The target is a (p)ppGpp synthase/HD superfamily hydrolase from Paraburkholderia, possibly a single domain of it.

Target sequence: MSTVEGVTPDMVAAAWLHDTVEDTDVPLSLIETEFGVSIARLVHELTAVSGPNDGDRATRKALDRAHTAAASTAAHTIKAADLISNLRTVEARDPAFAKIYMAEKALLLEVLVRADAGLCCTVRSILQNYHERHAAHRI

Starting binder: SELRERIERIKRELREIMDDVRERLKRVYRRLGFSDEEIKRLLRKSKKEGKSFAPVMVLYAARKADR

Co-folded model of the target and the binder:
């Protein structure tokens, strides 16, 4: 039983901070110094662990999903919120890539077992709507 | 309306959190040796994307339990 009231100011800060520093190579130790251990742990859990030398795209995404699977309830809930935001926009921005993106994010949703159930339902609804709209080839 | 006022209060609280994070992140960048101009450029990404509120707004809307 997860509750939406389990969303804390630290979770909000970590979600925004992670998105903000993603391309800057800021050391996690410095994040811990300036933001504290709770926020730094969340940022670490949200950060991809694979790099270019870890294989092809599918292999890298699987490594990152395994890292996410081990993450806290708070991190799973943040990831579910991130999915909702990205899934709502990807089809309009890049329709050709959206098919691959939707498939990859369906796999990610499957590991978010601790995330807020309401957010996960929303993610699942977006994925189902996409699939239904693009199943017209069964004509 | 009462619902609109609750939403506006939530948005204000969110901006306060984001402003606090931004100020503390400036200290991080200064410790890494970035100039004030470089810091402004780095932080412009998050300011520009703040209107999307993408994951942050979804998370904060979920905090109030209803949408």
């Amino acid at each position: 039983m997860s509750t939406v009231e389990g969303v804390t100011p630290d979770m909000v800060a970590a979600a925004w901070l992670h998105d903000t520093v993603e391309d800057t190579d800021v050391p996690l130790s410095l994040i811990e110094t300036e933001f504290g251990v709770s926020i730094a742990r969340l940022v670490h859990e949200l950060t991809a662990v694979s790099g270019p030398n870890d294989g092809d795209r599918a292999t890298r995404k699987a490594l990152d999903r395994a890292h996410t699977a081990a993450a806290s309830t708070a991190a799973h809930t943040i990831k579910a919120a991130d999915l909702i935001s990205n899934l709502r926009t990807v089809e309009a921005r890049d329709p050709a890539f959206a098919k691959i993106y939707m498939a990859e994010k369906a796999l990610l949703l499957e590991v978010l077992v601790r995330a807020d159930a309401g957010l996960c339902c929303t993610v699942r609804s977006i994925l189902q709507n996409y699939h239904e709209r693009h199943a017209a080839h069964r004509i | 309306s009462e619902l609109r006022e609750r939403i506006e209060r939530i948005k204000r609280e969110l901006r306060e959190i984001m402003d606090d994070v931004r100020e503390r992140l400036k200290r991080v960048y200064r410790r890494l040796g970035f100039s004030d101009e470089e810091i402004k450029r780095l932080l412009r990404k998050s300011k520009k994307e703040g209107k999307s509120f993408a994951p942050v707004m979804v998370l904060y809307a979920a905090r109030k339990a209803d949408r």

All structures and binding outcomes described here were computed, not measured.

## Mutant 1

The binder mutations Arg27Tyr, Arg31Asn, Val56Trp and Ala62Trp gave a predicted loss against the starting design. Both arginines had formed salt bridges with target Glu34, which neutral replacements cannot do. The tryptophans added bulk where small side chains had met target Val12, Trp16 and Leu119. The mutant could not be placed reliably, so the cause stayed uncertain.

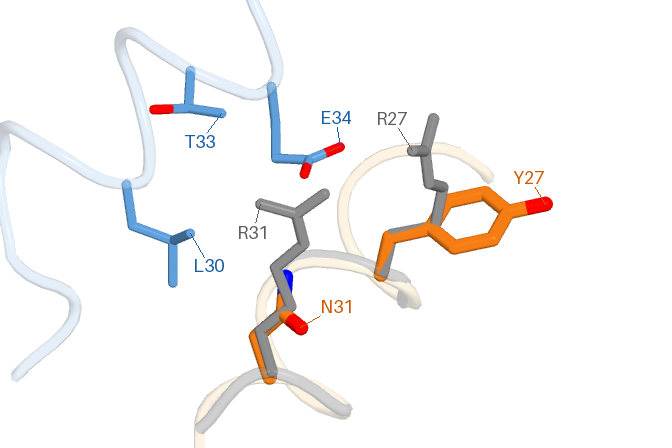
Arg31Asn and Arg27Tyr near target Leu30, Thr33 and Glu34, with old side chains gray, new ones orange and target residues blue. These views use one predicted model apiece and draw its polar contacts as dashes; only those that persist from model to model count as bonds in the text.

## Mutant 2

Arg24Lys, Leu25Phe, Arg31His and Leu32Glu also scored below the starting design. Arg24 had hydrogen-bonded to the backbone of target Glu34, while the leucines had covered largely nonpolar surface, including target Leu17, Val26 and Leu30. A glutamate probably suited that surface poorly, but no dependable model of the complex emerged.

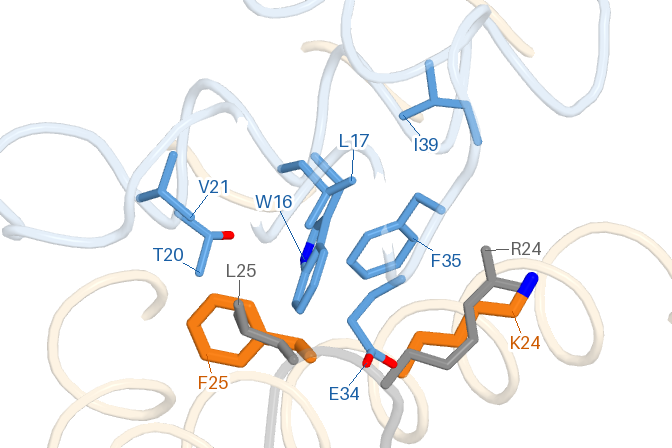
Leu25Phe and Arg24Lys with target Trp16, Leu17, Thr20, Val21, Glu34 and Phe35.

## Mutant 3

Leu14Phe with Met18Ile produced a large predicted gain and became the current lead. In the binder's first helix, Leu14 had only grazed target Val12, whereas the larger phenylalanine lay against both Val7 and Val12. Ile18 kept methionine's contact with target Trp16 and also reached Val12. Fuller cover of this hydrophobic patch probably helped, although the whole binder also shifted.

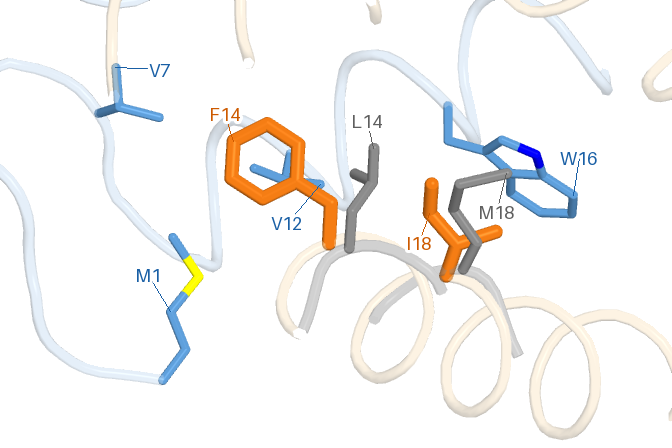
Leu14Phe and Met18Ile beside target Val7, Val12 and Trp16.

## Mutant 4

Phe53Leu and Ala54Ile, in the second helix, were predicted to strengthen binding and were carried forward. Leu53 retained target Ala15 and Ala81 and added Asp82. Ala54 had made no lasting contact, but the longer isoleucine reached target Trp16, plausibly burying more of its ring.

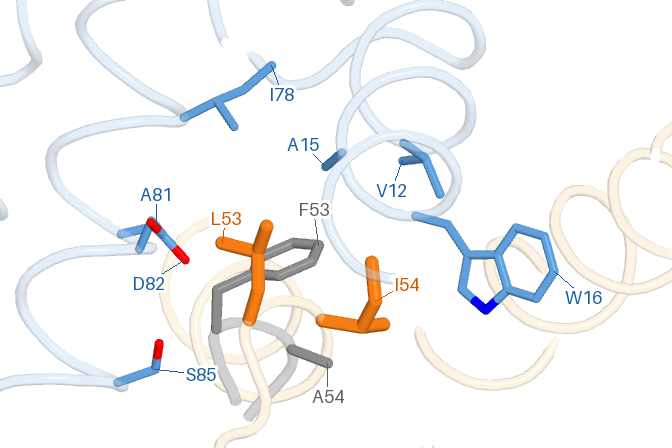
Phe53Leu and Ala54Ile among target Ala15, Trp16, Ala81 and Asp82.

## Mutant 5

Leu53Val with Lys64Asn was predicted to be harmless, and the current lead stayed. Valine touched the same target residues as leucine. Asn64 traded a salt bridge with target Asp116 for a hydrogen bond to the backbone of target Glu5, perhaps an even exchange.

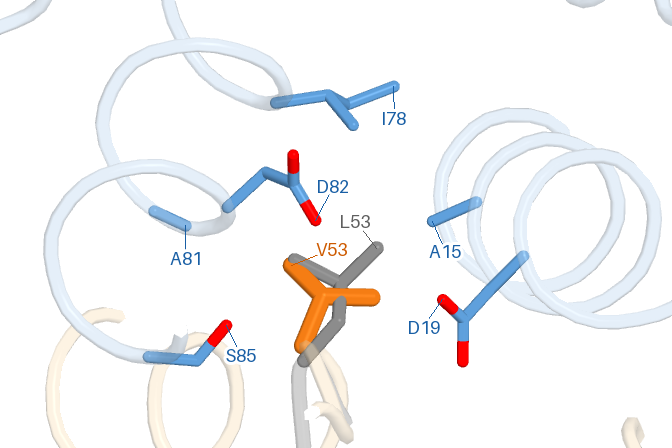
Leu53Val facing target Ala15, Ala81 and Asp82.

## Mutant 6

The predicted effect of Arg24Glu, Leu43Lys and Tyr60Asn was strongly negative. Arg24 had paired with target Glu34, which a glutamate would be expected to repel. Tyr60 had spanned target Val7, Thr77, Asp116 and Leu119, a wide area for asparagine to cover. Leu43 had been marginal. Without a trustworthy bound structure, these explanations remained tentative.

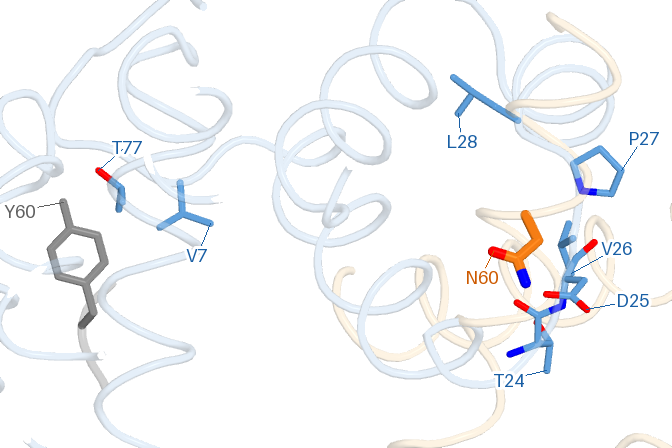
Tyr60Asn laid onto the earlier design's pose, with target residues including Val7 and Thr77.

## Mutant 7

Ile18Thr, Leu53Gln and Arg63Leu scored level with the current lead and were not kept. Thr18 held target Trp16 but lost Val12, while Gln53 hydrogen-bonded to the backbone of target Ala15 and stayed against Ala81 and Asp82. Position 53 thus seemed to accept a polar side chain. Neither residue at 63 engaged the target.

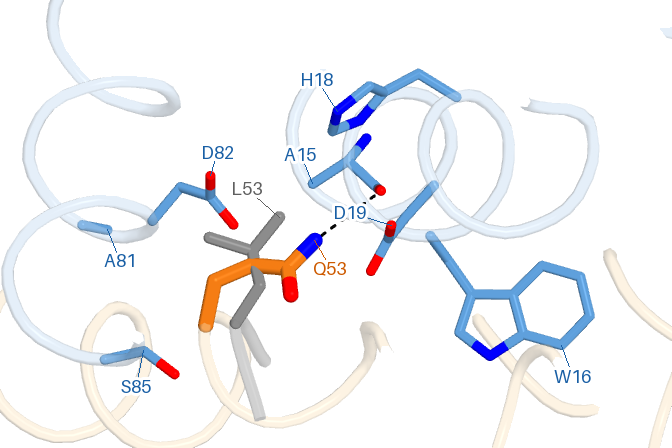
Leu53Gln near target Ala15, Ala81 and Asp82.

## Mutant 8

Ser52Phe with Tyr60Ala was predicted to be harmful. Position 52 only brushed target Ser85 before and after. Of the tyrosine's target partners, alanine retained just Leu119, and the hydrogen bond to Asp116 disappeared. Removing the ring was the likelier cause.

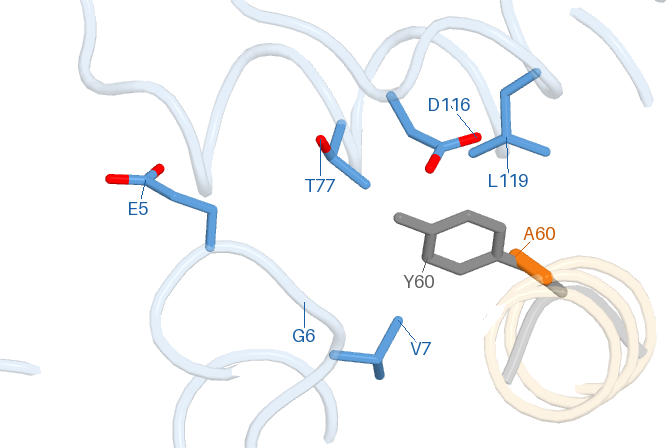
Tyr60Ala with target Val7, Thr77, Asp116 and Leu119.

## Mutant 9

Arg22Asn, Ser46Gly and Gly50Arg left predicted binding about unchanged and were set aside. Asn22 hydrogen-bonded to target Trp16, where arginine had rested, and Arg50 formed a new salt bridge with target Asp19. Possibly offsetting this, Gly46 gave up target Thr20, and binder Arg24 lost its salt bridge.

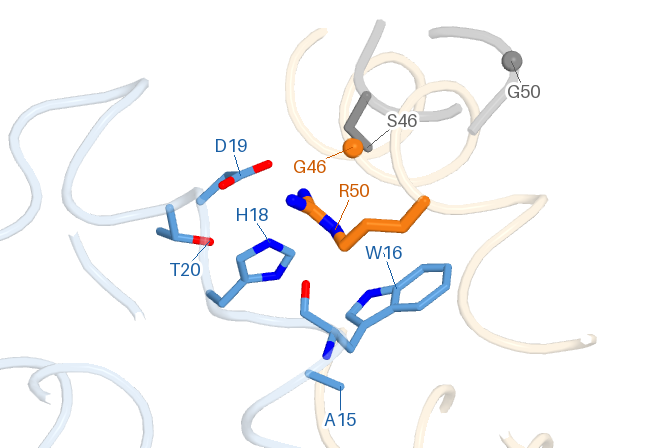
Gly50Arg and Ser46Gly near target Trp16, Asp19 and Thr20, with the old binder laid onto the new pose.

## Mutant 10

A large predicted loss followed Phe14Ala and Arg24His. Alanine lost target Val7 and scarcely reached Val12. Histidine still lay against target Phe35, but made neither the hydrogen bond nor the salt bridge to Glu34. Both mutations shortened a well-placed side chain, and either could have dominated.

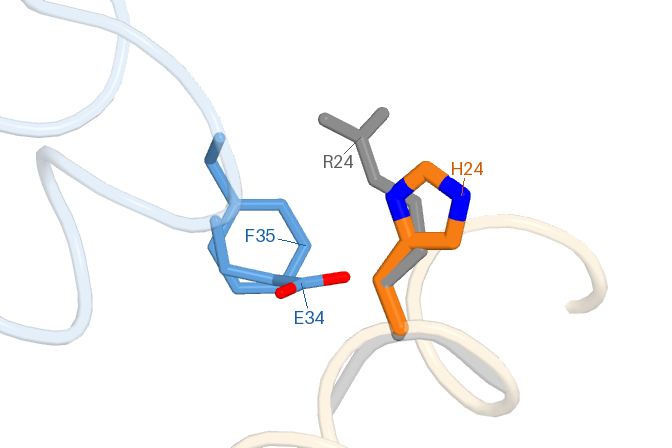
Arg24His beside target Glu34 and Phe35.

## Mutant 11

Ile18Val, Met57Arg and Lys64His scored far below the current lead. Val18 lost target Val12, His64 lost the salt bridge to target Asp116, and the binder shifted. Met57 had nestled against target Met11 and Ala15, whereas arginine made no stable contact, probably because that nonpolar surface offered its charge no partner.

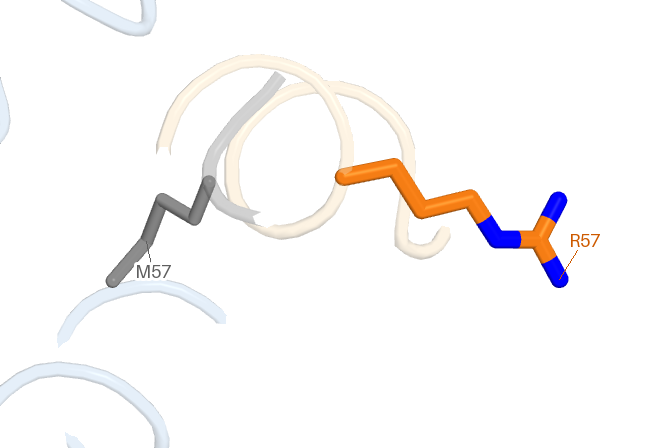
Met57Arg, with the old binder laid onto the new pose and no target residue close enough to draw.

## Mutant 12

Ala61Gly and Arg63Thr were predicted to weaken binding. Position 63 stayed clear of the target, while glycine lacked the methyl group that had touched target Val7. Glycine also tends to destabilize helices, which may have added to the cost.

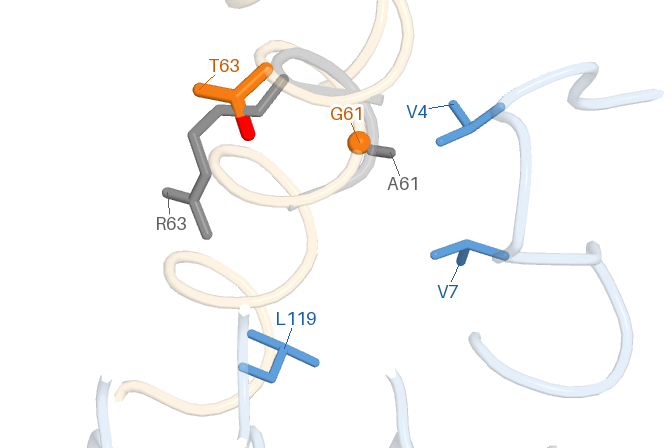
Ala61Gly and Arg63Thr with target Val4, Val7 and Leu119.

## Mutant 13

Ser46Gln, Lys47Asp and Ala61Gln brought a predicted gain, making this mutant the current lead. Ser46 had merely touched target Thr20, but the longer glutamine hydrogen-bonded to it and to the backbone of target Trp16. Asp47 also bonded to Trp16, where lysine had made no contact. Gln61 kept target Val7 and added a hydrogen bond to its backbone. Together, these bonds probably secured the edges of the hydrophobic patch.

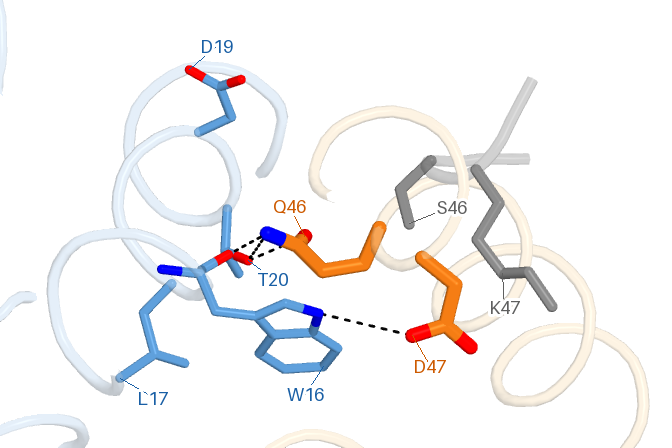
Ser46Gln and Lys47Asp near target Trp16 and Thr20.

## Mutant 14

The predicted effect of Ile18Val with Lys45Arg was neutral, so neither was retained. Val18 again kept only target Trp16, and Arg45 lost the lysine's salt bridge to target Asp23, while binder Arg24 regained its own to target Glu34. This suggested that Ile18Val had not been the main problem in mutant 11.

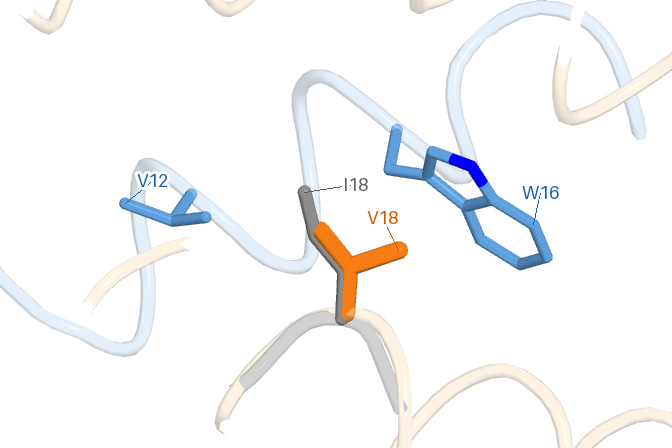
Ile18Val beside target Val12 and Trp16.

## Mutant 15

Lys26Arg, Phe34Tyr, Ser52Gly and Lys64Leu scored above the current lead and replaced it. In the loop between the binder's helices, tyrosine's added hydroxyl allowed a hydrogen bond to the backbone of target Asp25, a plausible source of the gain. Leu64 gave up salt bridges to target Glu5 and Asp116, but binder Arg67 picked up Asp116. Position 26 remained away from the target, and 52 remained peripheral.

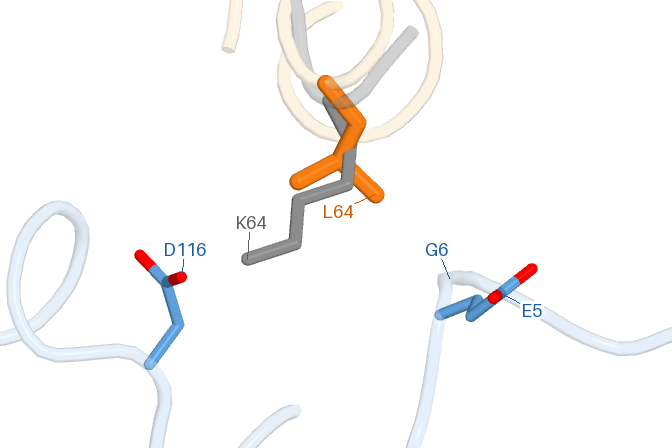
Lys64Leu with target Glu5, Gly6 and Asp116.

## Mutant 16

Val21Phe with Val56Gly gave a predicted loss. Val21 had fitted among target Ala13, Trp16, Leu17 and Phe35. Phenylalanine reached target Ile39 but left Trp16 and Leu17, suggesting it was too bulky for the site. Gly56 largely withdrew from target Ala81, Ile84 and Ser85.

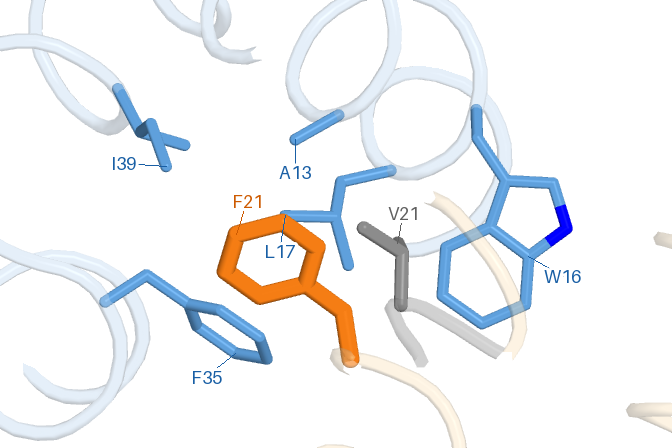
Val21Phe among target Ala13, Trp16, Leu17, Phe35 and Ile39.

## Mutant 17

Val28Ile, Lys48Glu and Tyr60Leu were predicted to be harmful. Ile28 kept valine's contacts and added target Ile31 and Phe35, but Leu60 held none of the tyrosine's partners. The binder shifted, and its Tyr34 lost the bond to target Asp25. Position 48 made no contact either way.

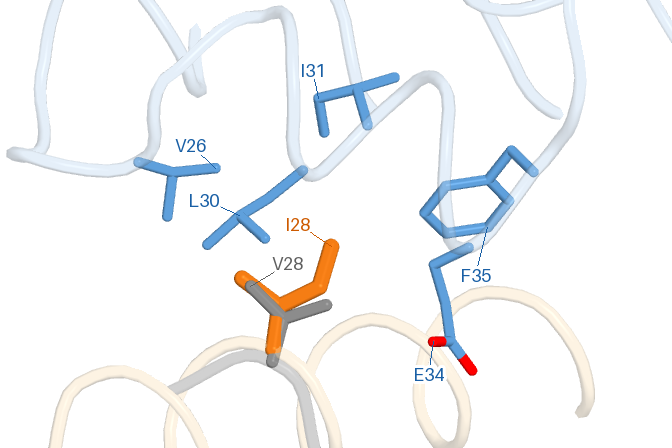
Val28Ile with target Val26, Leu30, Ile31, Glu34 and Phe35.

## Mutant 18

Val28Ile and Tyr60Leu alone also scored below the current lead. The binder again shifted, with the same contacts at both positions as in mutant 17, so Lys48Glu was not needed for the loss. Since every replacement of Tyr60 had accompanied a predicted loss, the missing ring was the stronger suspect, though Ile28 could have contributed.

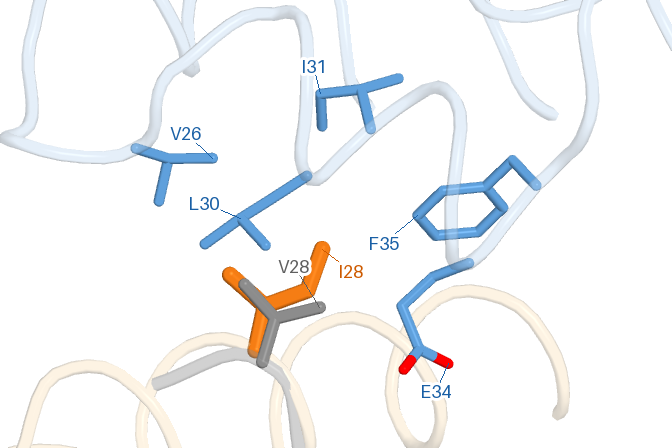
Val28Ile beside target Val26, Leu30, Ile31, Glu34 and Phe35.

## Mutant 19

Tyr29Ile, Tyr34Asn and Gln61Leu were predicted to weaken binding greatly. Tyr29 had covered target Thr24 and Val26, but isoleucine only skimmed Val26. Asn34 and Leu61 lost the hydrogen bonds to the backbones of target Asp25 and Val7, probably because asparagine was too short and leucine's side chain cannot form them. The binder shifted as well.

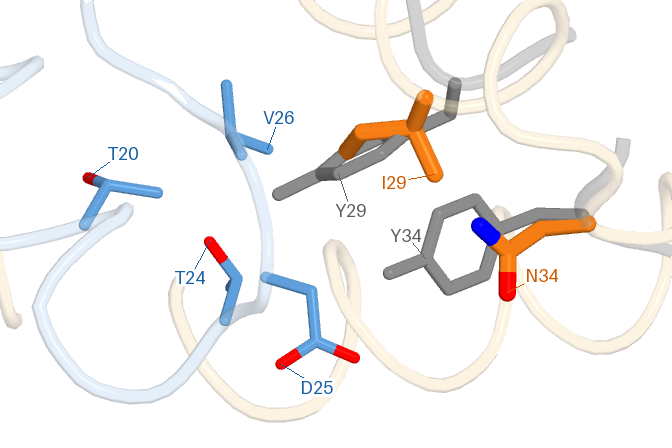
Tyr29Ile and Tyr34Asn near target Thr20, Thr24, Asp25 and Val26.

## What the predictions favored

Mutant 15 was the best design overall and scored far above the start, with a confidently modelled interface. It also carried the mutations of mutants 3, 4 and 13.

Final binder: SELRERIERIKREFREIIDDVRERLRRVYRRLGYSDEEIKRLLRKQDKEGKGLIPVMVLYQARLADR

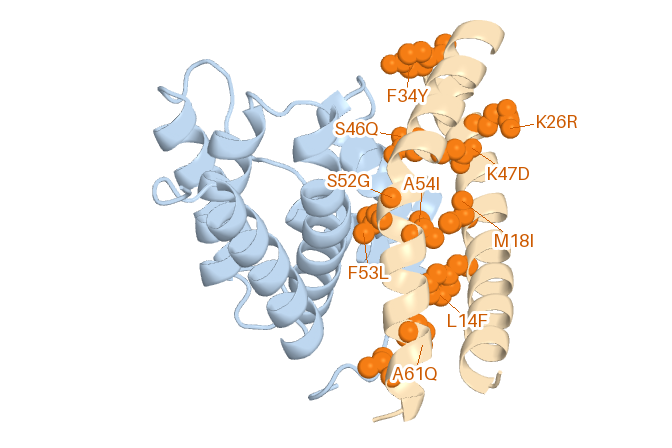
The final complex, with the target pale blue, the binder pale orange and side chains that differ from the start as orange spheres.

Because mutations came in groups, individual preferences were inferred. The predictions favored hydrophobic cover of target Val7, Met11, Val12, Ala15 and Trp16, supplied by binder Phe14, Ile18 and Met57. Compact valines suited binder positions 21, beside target Trp16 and Leu17, and 56, beside target Ala81 and Ile84. Tyrosine suited position 60, spanning target Val7, Thr77, Asp116 and Leu119, and position 29, over target Thr24 and Val26.

Around this core, they favored polar side chains long enough to reach the target's backbone: binder Arg24 to Glu34, Tyr34 to Asp25, Gln46 to Trp16 and Gln61 to Val7. Binder Asp47 added a further bond to target Trp16. Individual salt bridges seemed more exchangeable, and binder positions 18 and 53 tolerated smaller or polar residues.

The changes to avoid, by these predictions, were replacing binder Arg24 or Tyr60, shrinking Phe14, putting a charge at 32 or 57, enlarging 21, and placing glycine at 56 or 61.